# A minibinder on the surface of MT0505

The surface this binder covered on MT0505, an uncharacterized *Mycobacterium tuberculosis* protein, spanned helices, strands and adjoining loops, mixing hydrophobic patches with charged side chains. All structures and changes in binding described here were computed, not measured.

Target sequence: MTSSLPTVQRVIQNALEVSQLKYSQHPRPGGAPPALIVELPGERKLKINTILSVGEHSVRVEAFVCRKPDENREDVYRFLLRRNRRLYGVAYTLDNVGDIYLVGQMALSAVDADEVDRVLGQVLEVVDSDFNALLELGFRSSIQREWQWRLSRGESLQNLQAFAHLRPTTMQSAQRDEKELGG

Starting 68-residue binder: MKEAVERFIELVKSDDATDEDYDEIAKKYAEDPEGFRREAERRGREGLLHFFLLLYGDEYALRKRLNE

Here is the predicted structure of the unmutated complex.
């Protein structure tokens, strides 16, 4: 069985298609196979975008988790580091602007349909299970401000329901949110 | 860009918005992020945009990553 880059690319694409996963291709320089951008369907994070890039020595896996935290970065990074202890072949990391990714690699010789399914299944499970906790830690003020604004204006609360425990209990929260709006 | 931001603001006023509706807004944002942000700021909705992008802003972040 050959591990040529085009063969590995085809194995991955076939696995994605059999699993009926939506994906697109992004050209790469230097004759490398295109990056595969896979959409994993979550319950908490509805679309988990995962980049699969076939290289000379491995297939790189990169799943976007969330943007650079606004606040509580020590707590967020402690969570990520502690979570990493329990992961297999992937780890949380930051990119050059501080956005959070789940990153890993598959050995070229290990790539088959079962391994692709296993890796993507882990990415989906890990990111989807951690997403709301990460947002609560790193974006708590933003979520609380949006709760207060929508309550004060009678706007939809539909996409805030995952954060119902952050709903303000008194109108004093509105006075603190005024500092953010007015500067 | 004004029309896209107006639709965005109207979508959050009701419970009828779908994930497809928000995906369309995210695509408009990705076409001109600075213009979208400035218009949202002008309307006092920077906080809404910031929260929205936590949920639907992935495509723009990934495009930047892929071009590194």
């Amino acid at each position: 069985m050959t591990s040529s880059l085009p063969t590995v690319q085809r194995v991955i694409q076939n696995a994605l298609e059999v699993s009926q996963l939506k994906y697109s291709q992004h050209p790469r320089p230097g004759g490398a196979p295109p990056a595969l951008i896979v959409e994993l369907p979550g319950e908490r994070k509805l679309k988990i975008n995962t980049i699969l890039s076939v290289g000379e020595h491995s297939v790189r896996v990169e799943a976007f988790v969330c943007r650079k935290p606004d606040e509580n970065r020590e707590d967020v990074y402690r969570f990520l580091l502690r979570r990493n202890r329990r992961l297999y072949g992937v780890a949380y990391t930051l990119d050059n602007v501080g956005d959070i990714y789940l990153v890993g690699q598959m050995a070229l010789s290990a790539v088959d349909a079962d391994e692709v399914d296993r890796v993507l299944g882990q990415v989906l499970e890990v990111v989807d299970s951690d997403f709301n906790a990460l947002l609560e830690l790193g974006f708590r003020s933003s979520i609380q401000r949006e709760w207060q604004w929508r309550l004060s204006r009678g706007e939809s609360l539909q996409n805030l329901q995952a954060f119902a425990h952050l709903r303000p209990t008194t109108m004093q929260s509105a006075q603190r949110d005024e500092k953010e709006l007015g500067g | 860009m004004k029309e896209a931001v107006e639709r965005f603001i109207e979508l959050v006023k009701s419970d009828d918005a779908t994930d497809e509706d928000y995906d369309e807004i995210a695509k408009k944002y990705a076409e001109d992020p600075e213009g979208f942000r400035r218009e949202a700021e002008r309307r006092g909705r920077e906080g809404l945009l910031h929260f929205f992008l936590l949920l639907y802003g992935d495509e723009y972040a990934l495009r930047k990553r892929l071009n590194e």

Each mutant was built from and compared with the reference, meaning the best design up to that point. Mutations were always in the binder.

## Along the target's helices and loops

The first mutant was Lys13→Arg + Leu55→Tyr. Lys13 had rested against target Glu155, and Leu55 against target Phe131 and Asn159. Predicted engagement of the target waned sharply. Arg13 paired with target Glu155 but approached the target's positive Arg153, while Tyr55 lay on target Phe131 and Leu135. Either repulsion or the bulkier ring might have been responsible.

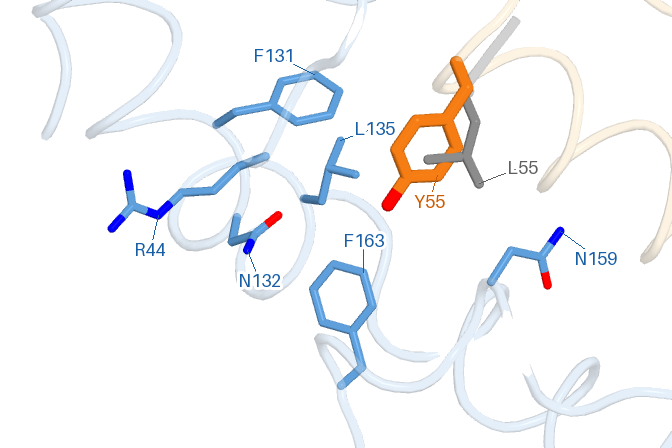
Leu55→Tyr near target Phe131, Leu135 and Asn159, with the old side chain gray, the new one orange and target residues blue. The close-ups each come from a single predicted structure, whose polar contacts are dashed; the text counts only contacts that most of the models share.

Ser14→Tyr + Asp23→Glu altered a loop residue whose backbone hydrogen-bonded to target Ser156 and a helix 2 residue that formed a salt bridge with target Lys47. This mutant was predicted to bind far worse. It could not be placed reliably on the target, so no contacts explained the loss.

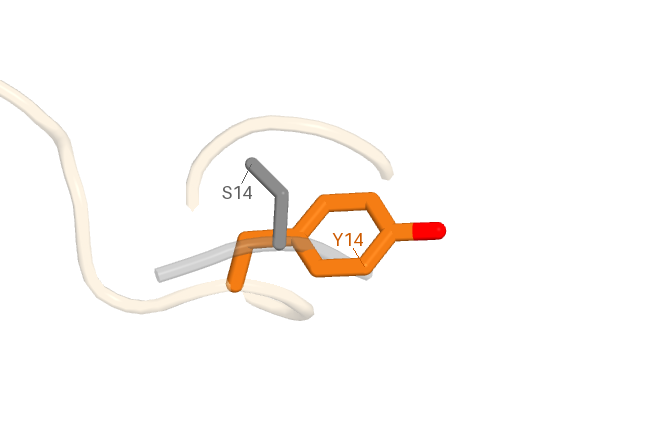
Ser14→Tyr, with the earlier binder superimposed on the mutant's pose.

In Val12→Ile + Arg45→Tyr, the valine had shared a backbone hydrogen bond with target Ser156, while the arginine had bridged target Glu146 and Glu155 and leaned on target Trp149. Together, the mutations were a large setback for modelled binding. Ile12 made no lasting contact, and Tyr45 still reached target Trp149 and Glu155 but could form no salt bridges. Losing a positive charge between acidic residues was a plausible cause.

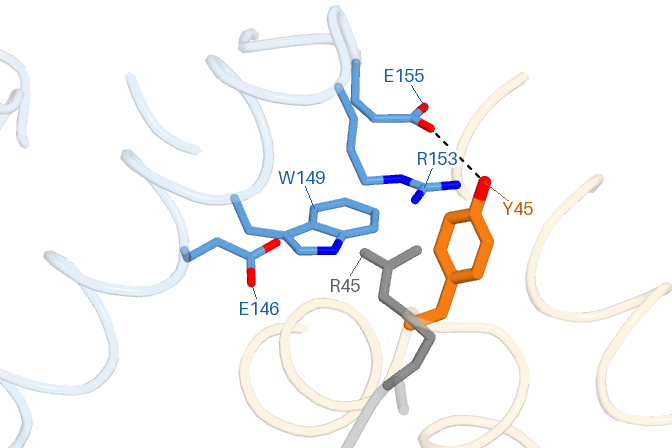
Arg45→Tyr among target Glu146, Trp149, Arg153 and Glu155.

Asp23→Tyr + Leu48→Asp replaced the partner of target Lys47 and a helix 4 leucine lying against target Glu146. Carrying both, the binder improved in predicted binding and became the reference. Tyr23 lay across target Leu46 and Lys47, hydrogen-bonding to the latter's backbone. Asp48, despite acidic neighbors, hydrogen-bonded to target Trp149 and paired with target Arg150. Either the added packing or the polar contacts could have helped.

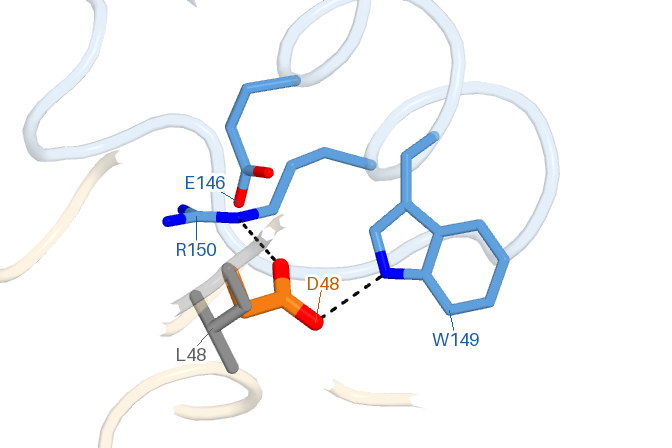
Leu48→Asp beside target Glu146, Trp149 and Arg150.

Val12→Thr changed a helix 1 side chain that now touched target Arg150. Computed engagement stayed about the same, and valine was retained. Thr12 hydrogen-bonded to target Glu155, but binder Asp48 lost its bridge to target Arg150, perhaps an even trade.

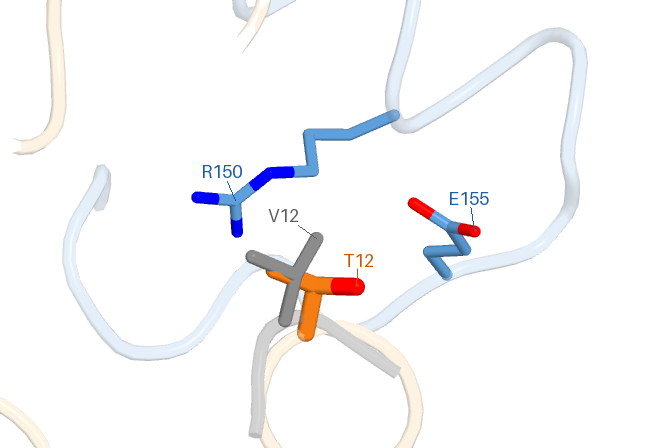
Val12→Thr beside target Arg150 and Glu155.

Val12→Ile + Leu54→Ile changed that same valine and a helix 4 leucine seated on target Leu135 and Phe139. The mutant was expected to bind slightly better and became the reference. Ile12 reached target Glu155 as well as Arg150, while Ile54 kept the leucine's partners. A closer fit at either site was possible, though Ile12 had made no such contacts alongside Tyr45.

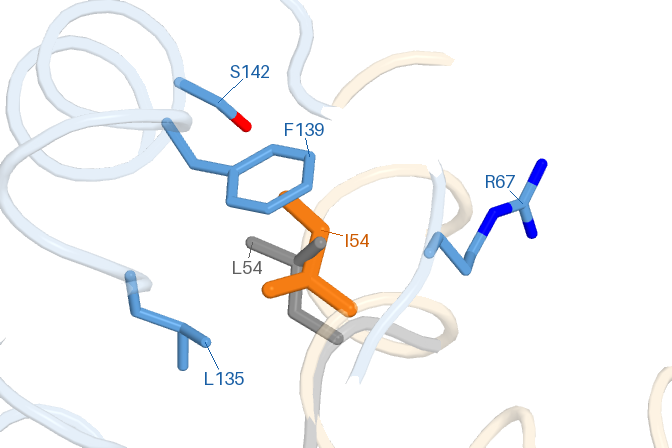
Leu54→Ile near target Leu135, Phe139 and Ser142.

## Binder helix 4 and the interface rim

Arg65→Lys + Leu66→Gln lay over the target's strands, where the arginine had contacted target Ile51 and Glu62, and the leucine target His26, Ile37 and Ile51. The pair was neutral for predicted binding and was not kept. Lys65 preserved the salt bridge to target Glu62 and avoided the like-charged target Arg60, while Gln66 retained target His26 and Ile37. Keeping the main partners probably explained the tolerance.

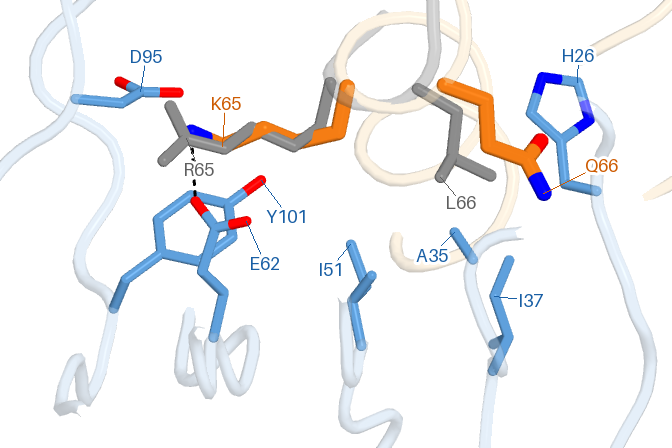
Arg65→Lys + Leu66→Gln near target His26, Ile37, Ile51, Glu62 and Tyr101.

Asp16→Lys + Lys27→Leu involved a loop residue that only grazed target Gln158 and a helix 2 residue with no stable target partner. With these mutations, the binder improved in computed binding and became the reference. Neither new side chain gained a contact, so the interface offered no clear explanation.

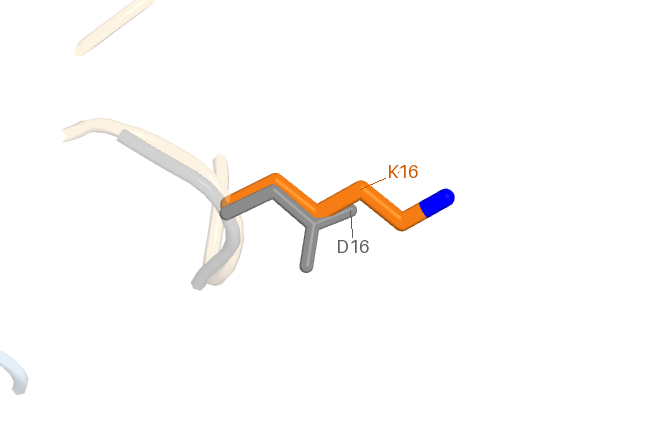
Asp16→Lys in the binder, with no target residue near enough to draw.

Leu53→Glu + Ile54→Ser changed neighbors in helix 4, one brushing target Arg67 and the other covering target Leu135 and Phe139. Modelled engagement fell steeply. Glu53 formed a salt bridge with target Arg67, but Ser54 scarcely reached the hydrophobic patch. The new charge pair apparently could not make up for lost packing.

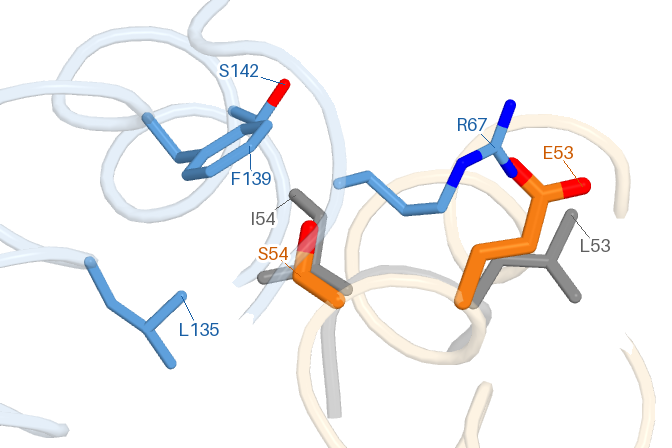
Leu53→Glu + Ile54→Ser near target Arg67, Leu135 and Phe139.

Arg65→Lys was then made alone, replacing the arginine paired with target Glu62 and close to target Arg60. The mutant was predicted to bind about as well as the reference, so arginine stayed. Lys65 kept the salt bridge and touched target Ile51 and Tyr101, suggesting that either positive side chain served.

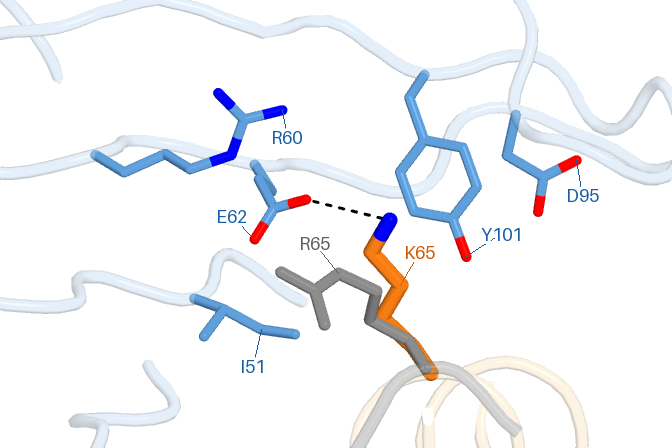
Arg65→Lys among target Ile51, Arg60, Glu62 and Tyr101.

## Around the target's loops

Tyr23→Phe removed the hydroxyl from a residue that had lain against target Lys47 and hydrogen-bonded to its backbone. The mutation was a slight improvement for predicted binding and was carried forward. Phe23 kept the packing, and binder Tyr22 gained a hydrogen bond to target Gln158. The ring, rather than its hydroxyl, seemed to be what mattered.

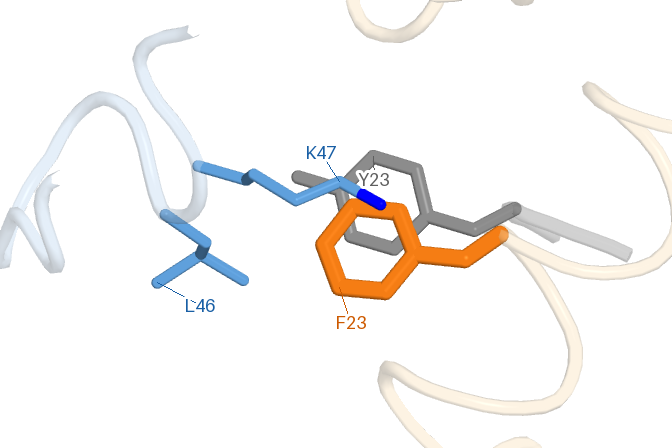
Tyr23→Phe beside target Leu46 and Lys47.

In Ile12→Arg + His50→Asn, the isoleucine had contacted target Arg150, Glu155 and Ser156, and the histidine had hydrogen-bonded to target Asp70. Carrying both mutations, the binder was impaired in modelled binding. Arg12 paired with target Glu146, but sat near the positive charge of target Arg150 and lost the backbone bond to target Ser156. Asn50 found no steady partner. Either change might have contributed.

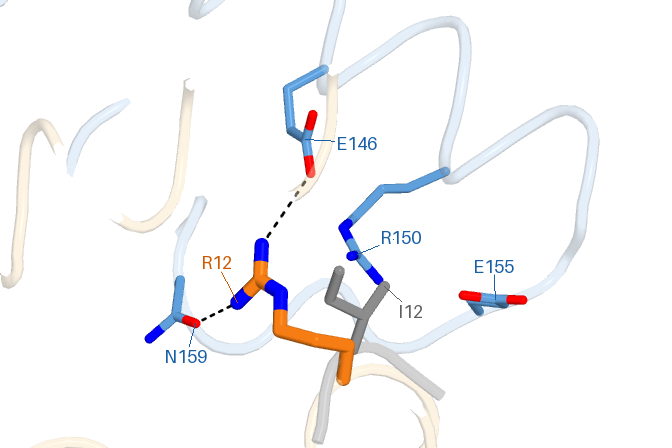
Ile12→Arg among target Glu146, Arg150, Glu155 and Asn159.

Asp19→Arg + His50→Asp changed a helix 2 residue resting on target Leu46 and, again, the partner of target Asp70. Predicted engagement persisted essentially unchanged, and the reference stood. Arg19 kept its packing and added a hydrogen bond to the backbone of target Glu43, while Asp50 lost contact. The histidine's bond therefore looked dispensable, casting suspicion on Arg12 in the preceding mutant, although Arg19 might have masked a loss.

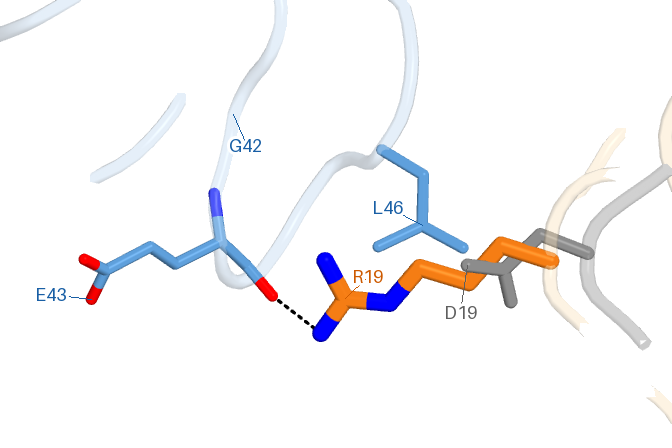
Asp19→Arg near target Gly42, Glu43 and Leu46.

Leu53→Glu, on its own, replaced the leucine that lightly touched target Arg67. This mutant was expected to bind worse. Glu53 also only skimmed that arginine, so its contacts explained little. The loss was smaller than with Ile54→Ser included, suggesting that serine had added its own cost, though the references differed slightly.

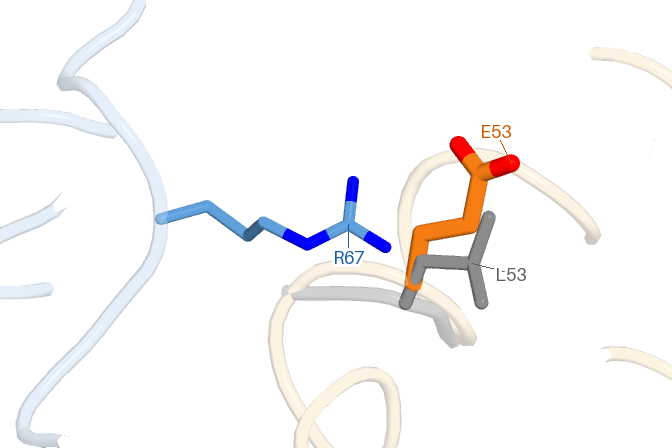
Leu53→Glu beside target Arg67.

## The whole interface

The best design was the Tyr23→Phe mutant, predicted to bind far better than the starting binder. Relative to that start, it carried Val12→Ile + Asp16→Lys + Asp23→Phe + Lys27→Leu + Leu48→Asp + Leu54→Ile.

Its sequence: MKEAVERFIELIKSDKATDEDYFEIALKYAEDPEGFRREAERRGREGDLHFFLILYGDEYALRKRLNE

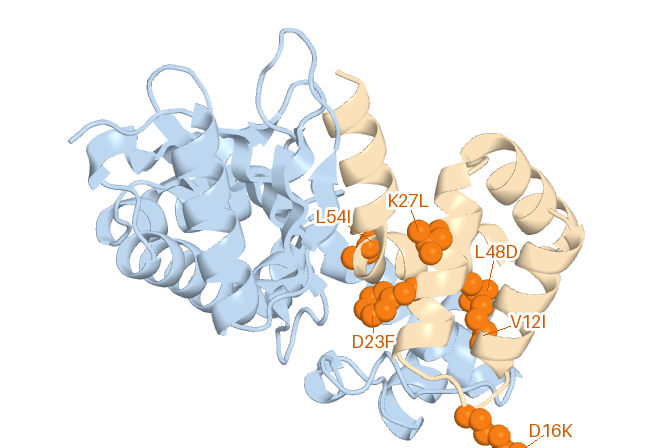
The final complex, with the target pale blue, the binder pale orange and side chains that differ from the start as orange spheres.

The predictions favored a hydrophobic face on binder helix 4, with isoleucine or leucine at 54 against target Leu135 and Phe139. Binder Phe51, Ala61 and Leu62 extended that face, and Asp58 paired with target Lys45, though none of these was varied. They also favored an aromatic ring at 23 against target Lys47 and a compact, branched residue at 12, with its backbone bonded to target Ser156. Arginine at 45 suited the acidic surface around target Glu155, and either arginine or lysine at 65 suited target Glu62. Binder Asp48, Lys16 and Leu27 arrived in favorable pairs, leaving their individual value unresolved.

The predictions disfavored glutamate at binder position 53. Less certainly, because each was tested only in a pair, they argued against serine at 54, arginine at 12 and tyrosine at 14, 45 or 55.